A binder for this site on 5,6,7,8-tetrahydromethanopterin hydro-lyase had to solve two chemical problems together: covering nonpolar side chains spread over helices, a strand and loops, and supplying hydrogen-bond partners to the polar groups among them. All structures and outcomes described here were model predictions, and none was measured.

Target sequence: MSILVGEALCGDGNEVAHIDLMIGDKSGPVGTAFANALARQSAGHINLLAVLTPNLAVKPSTVMITKVTIKGAGQAVQMFGPAQKGVAKAVADCVAEGTIPADQAEDLVIVCGVFIHWLAEDDAKIQQYNYEATKLSIERAMANNPSAAEMVEQKDTAKHPFEAADGPAEESAEESAEGDGD

Starting minibinder, 64 residues: DEEEEDEEEEKLELIMELLKLSQEVSINDPRFIKLFRRIQRVLGKEVSEDILTNVIGFQKFKRQ

Structure prediction before any mutation:
Amino acid sequence: MSILVGEALCGDGNEVAHIDLMIGDKSGPVGTAFANALARQSAGHINLLAVLTPNLAVKPSTVMITKVTIKGAGQAVQMFGPAQKGVAKAVADCVAEGTIPADQAEDLVIVCGVFIHWLAEDDAKIQQYNYEATKLSIERAMANNPSAAEMVEQKDTAKHPFEAADGPAEESAEESAEGDGD
Amino acid sequence: DEEEEDEEEEKLELIMELLKLSQEVSINDPRFIKLFRRIQRVLGKEVSEDILTNVIGFQKFKRQ
């Protein structure tokens, strides 16, 4: 399996979650990134294995890393607590729901970049938003959409993956052309 | 302001020291226990339990 990449931003305010993740075989490039993240702690970053309880690490094995240099203990606490709880639950639910095939969960790993704003305060929101963003990021990664062929075929008429339509670019183009025409 | 930022940085350094030590010794090592007790005093019980839960899970993962 190649490198699968997913991204999502969920929520608002200081508790907003922004997840960037990679999924791939533990013997491949994502496995190398996973092992490096667990073996090394960089100054100003927290790298941790996502667990549900001390006896229950999630599958696929998931390392959480902070996407930006953290400024204080508050962000670290939120990483270990509500952010981890949200991420771990989302990974587990994705396997349970079949988004990640259960027969692949042991052979895949996830490297999960987590953003925690240094002014975030509401732990329940942090947990919920990271849960939502992680689920959506995994769904996008596993869907591997669009393929290059699909992207080329649909580049001029793209639709949202969840039935949402894009805004009309034609109105913007006409308005710009009229205004610039002096 | 400056005192609050310094306090937050000091707490972060304690957490980072614990994590680095946890990669080298078991949770039963006296050095880990001493540092963890200091973290409990500074950060409180609930936060310290979240950190310990992760450390235990990580150490169990490494033994696989």

The starting binder met the target with two helices. In helix 1, L12 lay against target I70 and G72, M16 against target I46, and L19 against target F80. In helix 3, D50, I51 and N54 also gathered around target F80, while F61 rested among target F34, L38, L49 and S61. Each candidate was built from, and compared with, the best design so far, called the reference.

## Candidate 1

The effect of L43->I/K60->R on binding was predicted to be favorable. In binder helix 2, L43 had made no steady target contact, whereas isoleucine grazed target A73 and V77. In helix 3, arginine kept the hydrogen bond that lysine had made to target N55, and binder F58 gained contact with target L49. Closer nonpolar packing may have helped, but neither substitution could be credited alone. Both were carried forward.

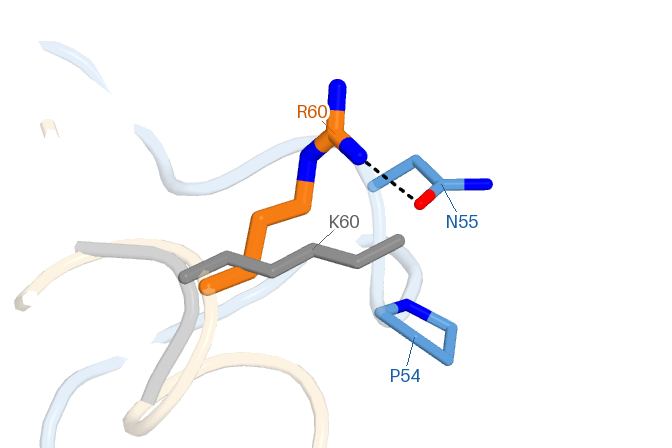
Binder K60->R beside target P54 and N55, with the old side chain gray, the new one orange and target residues blue. Only one of the repeated predictions is pictured each time, with dashes for its possible hydrogen bonds; the discussion ignores those that don't recur across predictions.

## Candidate 2

With E8->F/L19->W, both in helix 1, the modelled interface was far worse than that of the reference. Binder E8 had hydrogen-bonded to the backbone of target A73 and G74, and binder L19 had fitted against target I46 and F80. The candidate could not be placed reliably. A phenyl ring cannot replace glutamate's side-chain hydrogen bonds, and tryptophan may have been too bulky, so either could have been responsible.

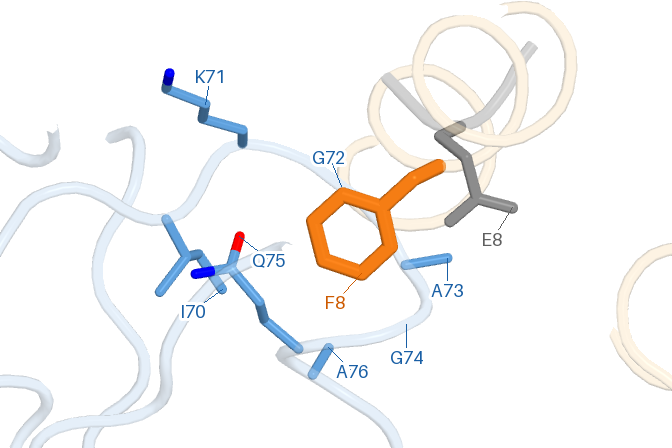
Binder E8->F, laid onto the reference pose, beside target I70 through A76.

## Candidate 3

When E8->Q/S26->P was put into the binder, predicted affinity fell. Glutamine retained the hydrogen bonds to target A73 and G74 and added contact with target G72. Binder position 26, in a loop, had no steady contact before or after. The contacts therefore did not explain the loss, though removing a charge or stiffening the loop might have.

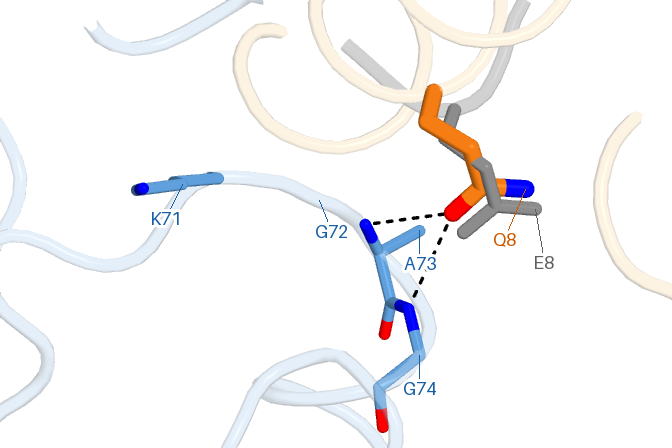
Binder E8->Q beside target K71, G72, A73 and G74.

## Candidate 4

The computed effect of G57->I on binding was strongly unfavorable. This glycine in helix 3 had lightly touched target L49, V51 and P54, and with isoleucine no dependable binding mode emerged. The helix probably passed too close to the target to accommodate a large, branched side chain.

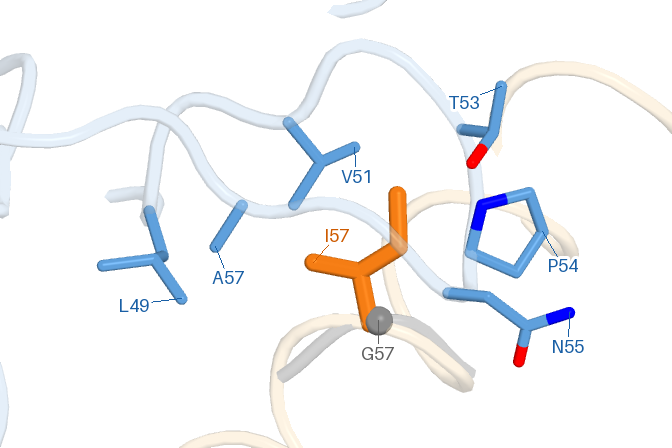
Binder G57->I, laid onto the reference pose, near target L49, V51 and P54.

## Candidate 5

The interface predicted for E5->Y/Q23->D was much poorer than that of the reference. Toward opposite ends of helix 1, E5 had brushed target W118, and Q23 had brushed target L38 and Q41. The candidate's position on the target was uncertain, and such light original contacts offered little explanation for so large a loss.

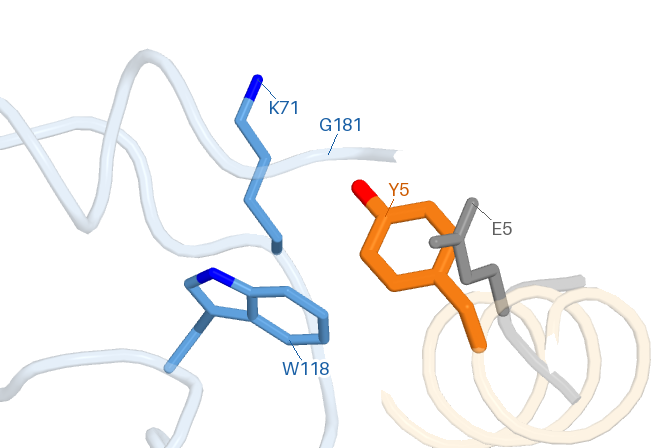
Binder E5->Y with target K71, W118 and G181.

## Candidate 6

Putting I43->T into helix 2 lowered predicted affinity sharply. Isoleucine had only skimmed target A73 and V77, yet the threonine variant had no reliable placement. Both residues branch at the beta carbon, and leucine had also supported a complex, so the likely problem was a smaller, more polar side chain, perhaps through an effect on the binder's own packing.

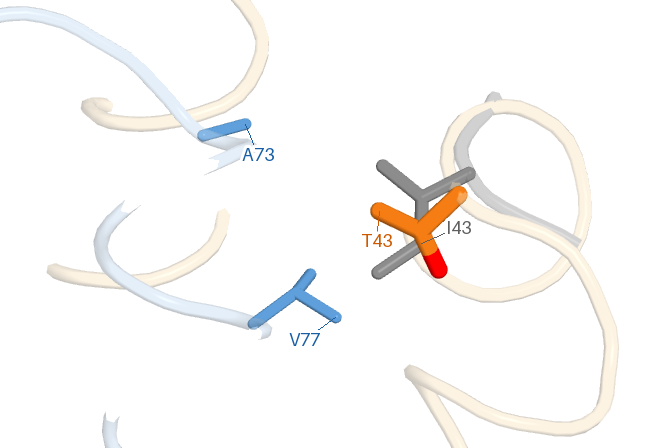
Binder I43->T, laid onto the reference pose, near target A73 and V77.

## Candidate 7

E9->K/F58->Q had a favorable effect on modelled binding. In helix 1, lysine touched target K71 and G72 as lightly as glutamate had. In helix 3, phenylalanine had lain against target L38 and L49, and glutamine kept the L38 contact. These contacts gave no evident reason for the gain, which belonged to the pair. Both substitutions entered the reference.

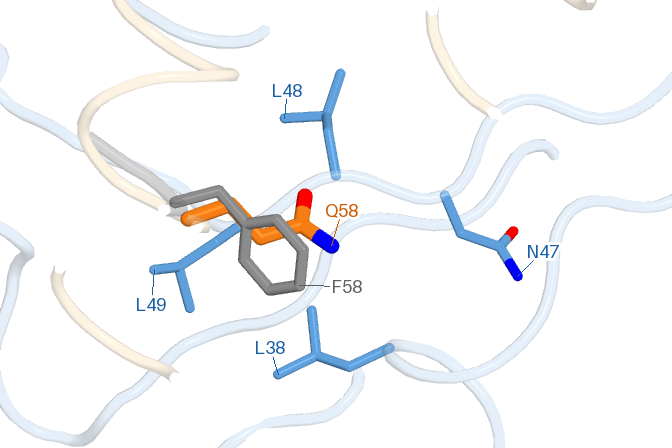
Binder F58->Q beside target L38, N47, L48 and L49.

## Candidate 8

With I15->G/I51->V, the computed interface fell far below the reference. I15 in helix 1 had covered target A73 and A76, and I51 in helix 3 had pressed against target F80. No trustworthy pose remained. Both substitutions removed nonpolar surface, and glycine also tends to destabilize helices, so packing and folding may both have suffered.

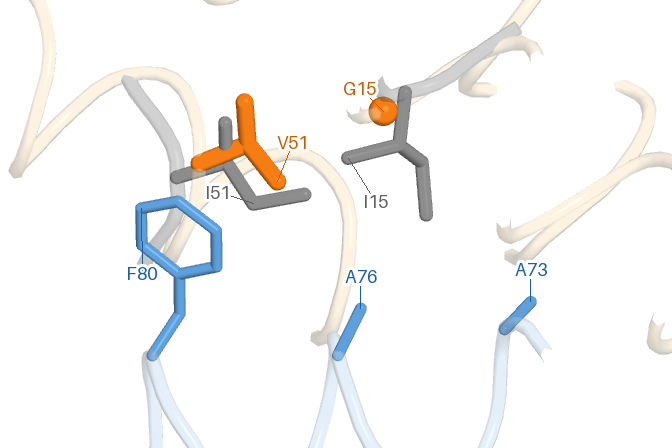
Binder I15->G/I51->V, laid onto the reference pose, with target A73, A76 and F80.

## Candidate 9

When I56->D/R60->S was introduced into helix 3, predicted affinity dropped steeply. Binder I56 had rested on target P54, and R60 had lightly contacted target P54 and N55. The new contacts could not be assigned with confidence. A carboxylate facing the nonpolar proline ring was a plausible cost, although the shorter reach of serine could also have mattered.

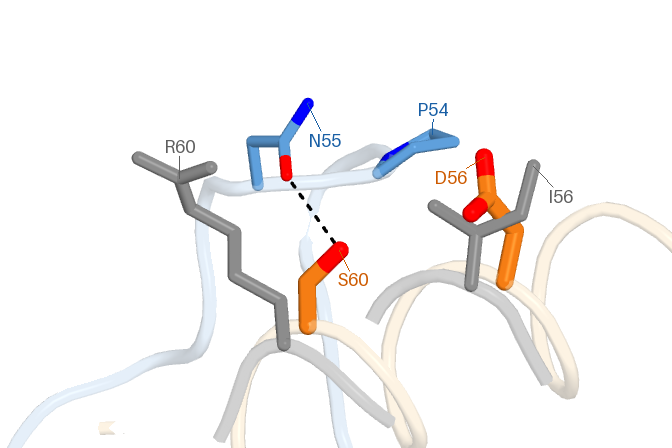
Binder I56->D/R60->S with target P54 and N55.

## Candidate 10

The predicted effect of K11->S on binding was unfavorable. This lysine in helix 1 had lain against target A73, which serine scarcely reached. Lysine carries a hydrocarbon chain beneath its charged tip, and that chain probably supplied useful packing.

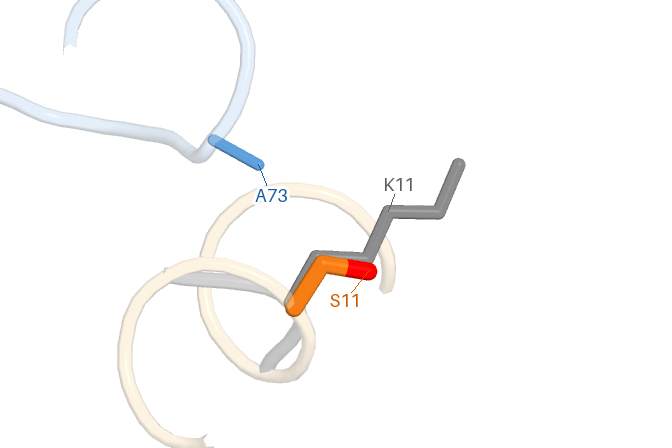
Binder K11->S beside target A73.

## Candidate 11

G57->A gave a better modelled interface than the reference and was carried forward. Where glycine had made only glancing contacts, alanine settled against target P54, although binder N54 lost its hydrogen bond to target Q84. Taken with the isoleucine of candidate 4, this suggested a gap with room for a methyl group but not a bulky branch. Alanine may also have steadied helix 3.

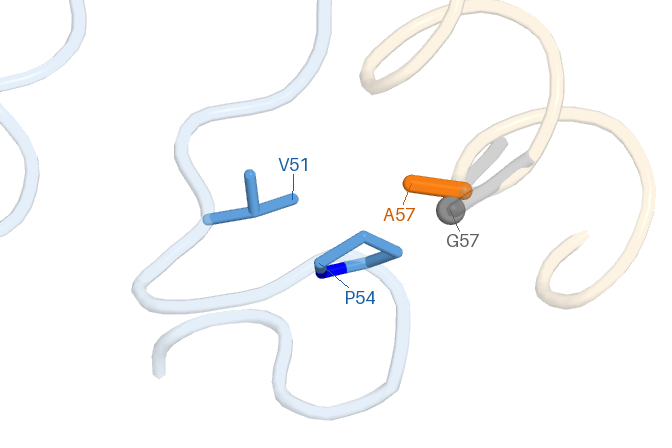
Binder G57->A beside target V51 and P54.

## Candidate 12

With E8->Q/Q23->F in helix 1, expected affinity declined. Binder Q8 preserved the hydrogen bonds to target A73 and G74. At position 23, light contact with target L38, A39 and Q41 gave way to packing against target A39, R40 and Q41. Binder N54 regained its bond to target Q84, but binder K11 lost its packing on target A73. This candidate alone could not separate the two substitutions.

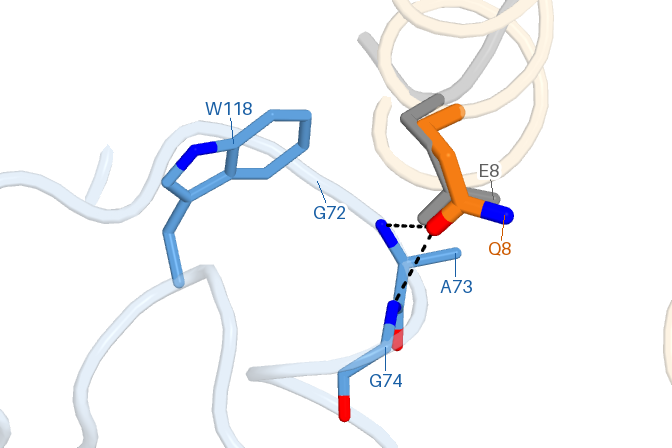
Binder E8->Q with target G72, A73, G74 and W118.

## Candidate 13

Q23->F alone had an unfavorable effect on predicted binding. The ring again replaced glutamine's light contacts by lying against target A39, R40 and Q41, and binder N54 again bonded to target Q84. Added contact thus brought no benefit, perhaps because this partly polar edge suited a flexible amide better. This substitution could have accounted for the decline in candidate 12.

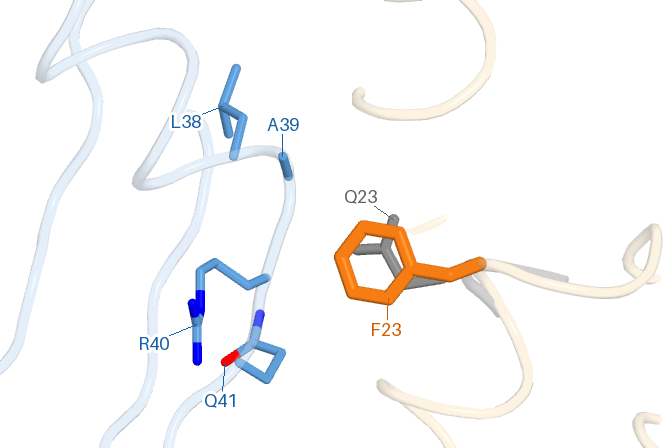
Binder Q23->F beside target L38, A39, R40 and Q41.

## Candidate 14

The interface computed for M16->E/V47->P was worse than that of the reference. In helix 1, methionine had covered target I46, whereas glutamate met target A43 and hydrogen-bonded to the backbone of target G44. In helix 3, proline kept valine's contact with target V77, and N54 recovered its bond to target Q84. Lost nonpolar packing, or strain from proline in a helix, may have outweighed the new bonds.

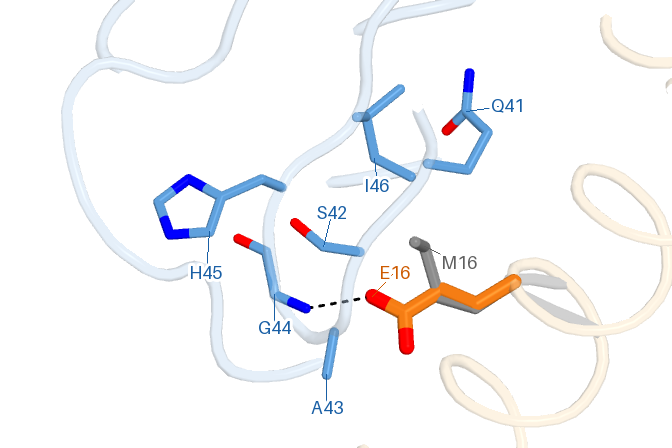
Binder M16->E beside target Q41 through I46.

## Candidate 15

When E8->Q/K11->S was put into helix 1, predicted affinity fell. Glutamine held the bonds to target A73 and G74, while serine again gave up most of lysine's contact with A73. Binder I15 gained packing on target A76, and binder N54 bonded to target Q84. Because K11->S had been unfavorable alone, the contribution of E8->Q remained unresolved.

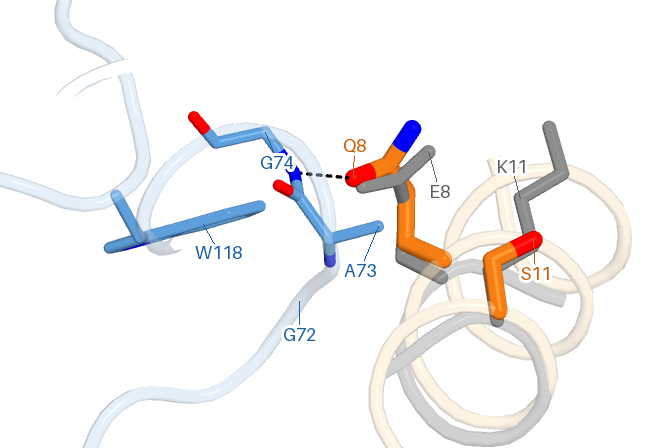
Binder E8->Q/K11->S with target G72, A73, G74 and W118.

## Candidate 16

The modelled effect of Q23->F/E49->R on binding was unfavorable. Phenylalanine once more lay against target A39, R40 and Q41, an edge that glutamine had only brushed. Position 49 in helix 3 made no steady target contact with either charge. The simplest inference was that arginine failed to offset the cost of Q23->F.

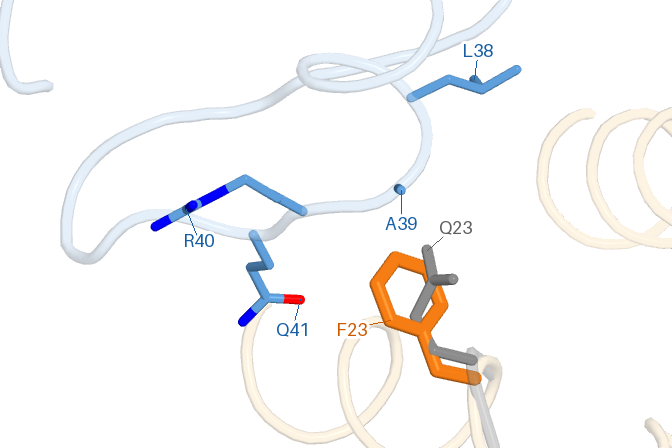
Binder Q23->F near target L38 through Q41.

## What the predictions favored

The best design was candidate 11, which carried E9->K/L43->I/G57->A/F58->Q/K60->R. It was predicted to bind far better than the starting design, and its interface was modelled with confidence.

Final sequence: DEEEEDEEKEKLELIMELLKLSQEVSINDPRFIKLFRRIQRVIGKEVSEDILTNVIAQQRFKRQ

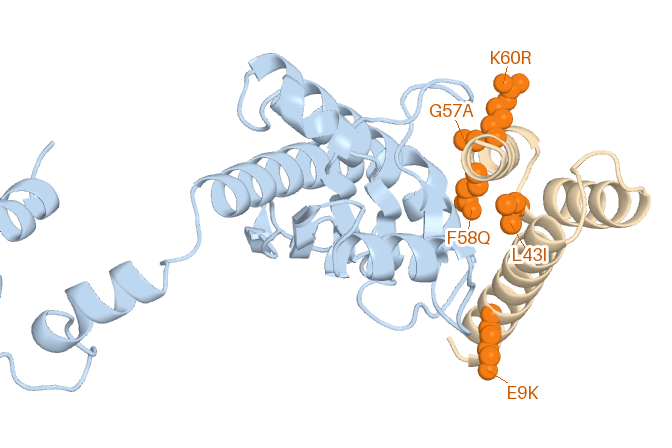
The final complex, with the target pale blue, the binder pale orange and side chains that differ from the start as orange spheres.

The predictions favored a largely nonpolar face built from two helices. In helix 1, L12 covered target I70 and G72, K11 and I15 met target A73, M16 met target I46, and L19 reached target Q41 and F80. In helix 3, V47 covered target V77, while D50, I51 and N54 surrounded target F80. Binder T53 and A57 lay against target P54, and the aromatic F61 against target F34, L38 and L49. Polar residues supplied the hydrogen bonds: binder E8 to the backbone of target A73 and G74, binder N54 and K62 to the backbones of target L49 and L38 respectively, and binder R60 to target N55.

Among the binder positions varied singly, the predictions preferred small alanine at 57, nonpolar isoleucine over threonine at 43, long lysine over serine at 11, and glutamine over phenylalanine at 23. Bulk at 57 and polarity at 43 were the clearest things to avoid. Paired substitutions argued, less certainly, for keeping glutamate at 8 and medium-sized nonpolar side chains at 15, 16, 19, 47, 51 and 56. Extra contacts alone were a poor guide, since several candidates gained a hydrogen bond and still lost predicted affinity.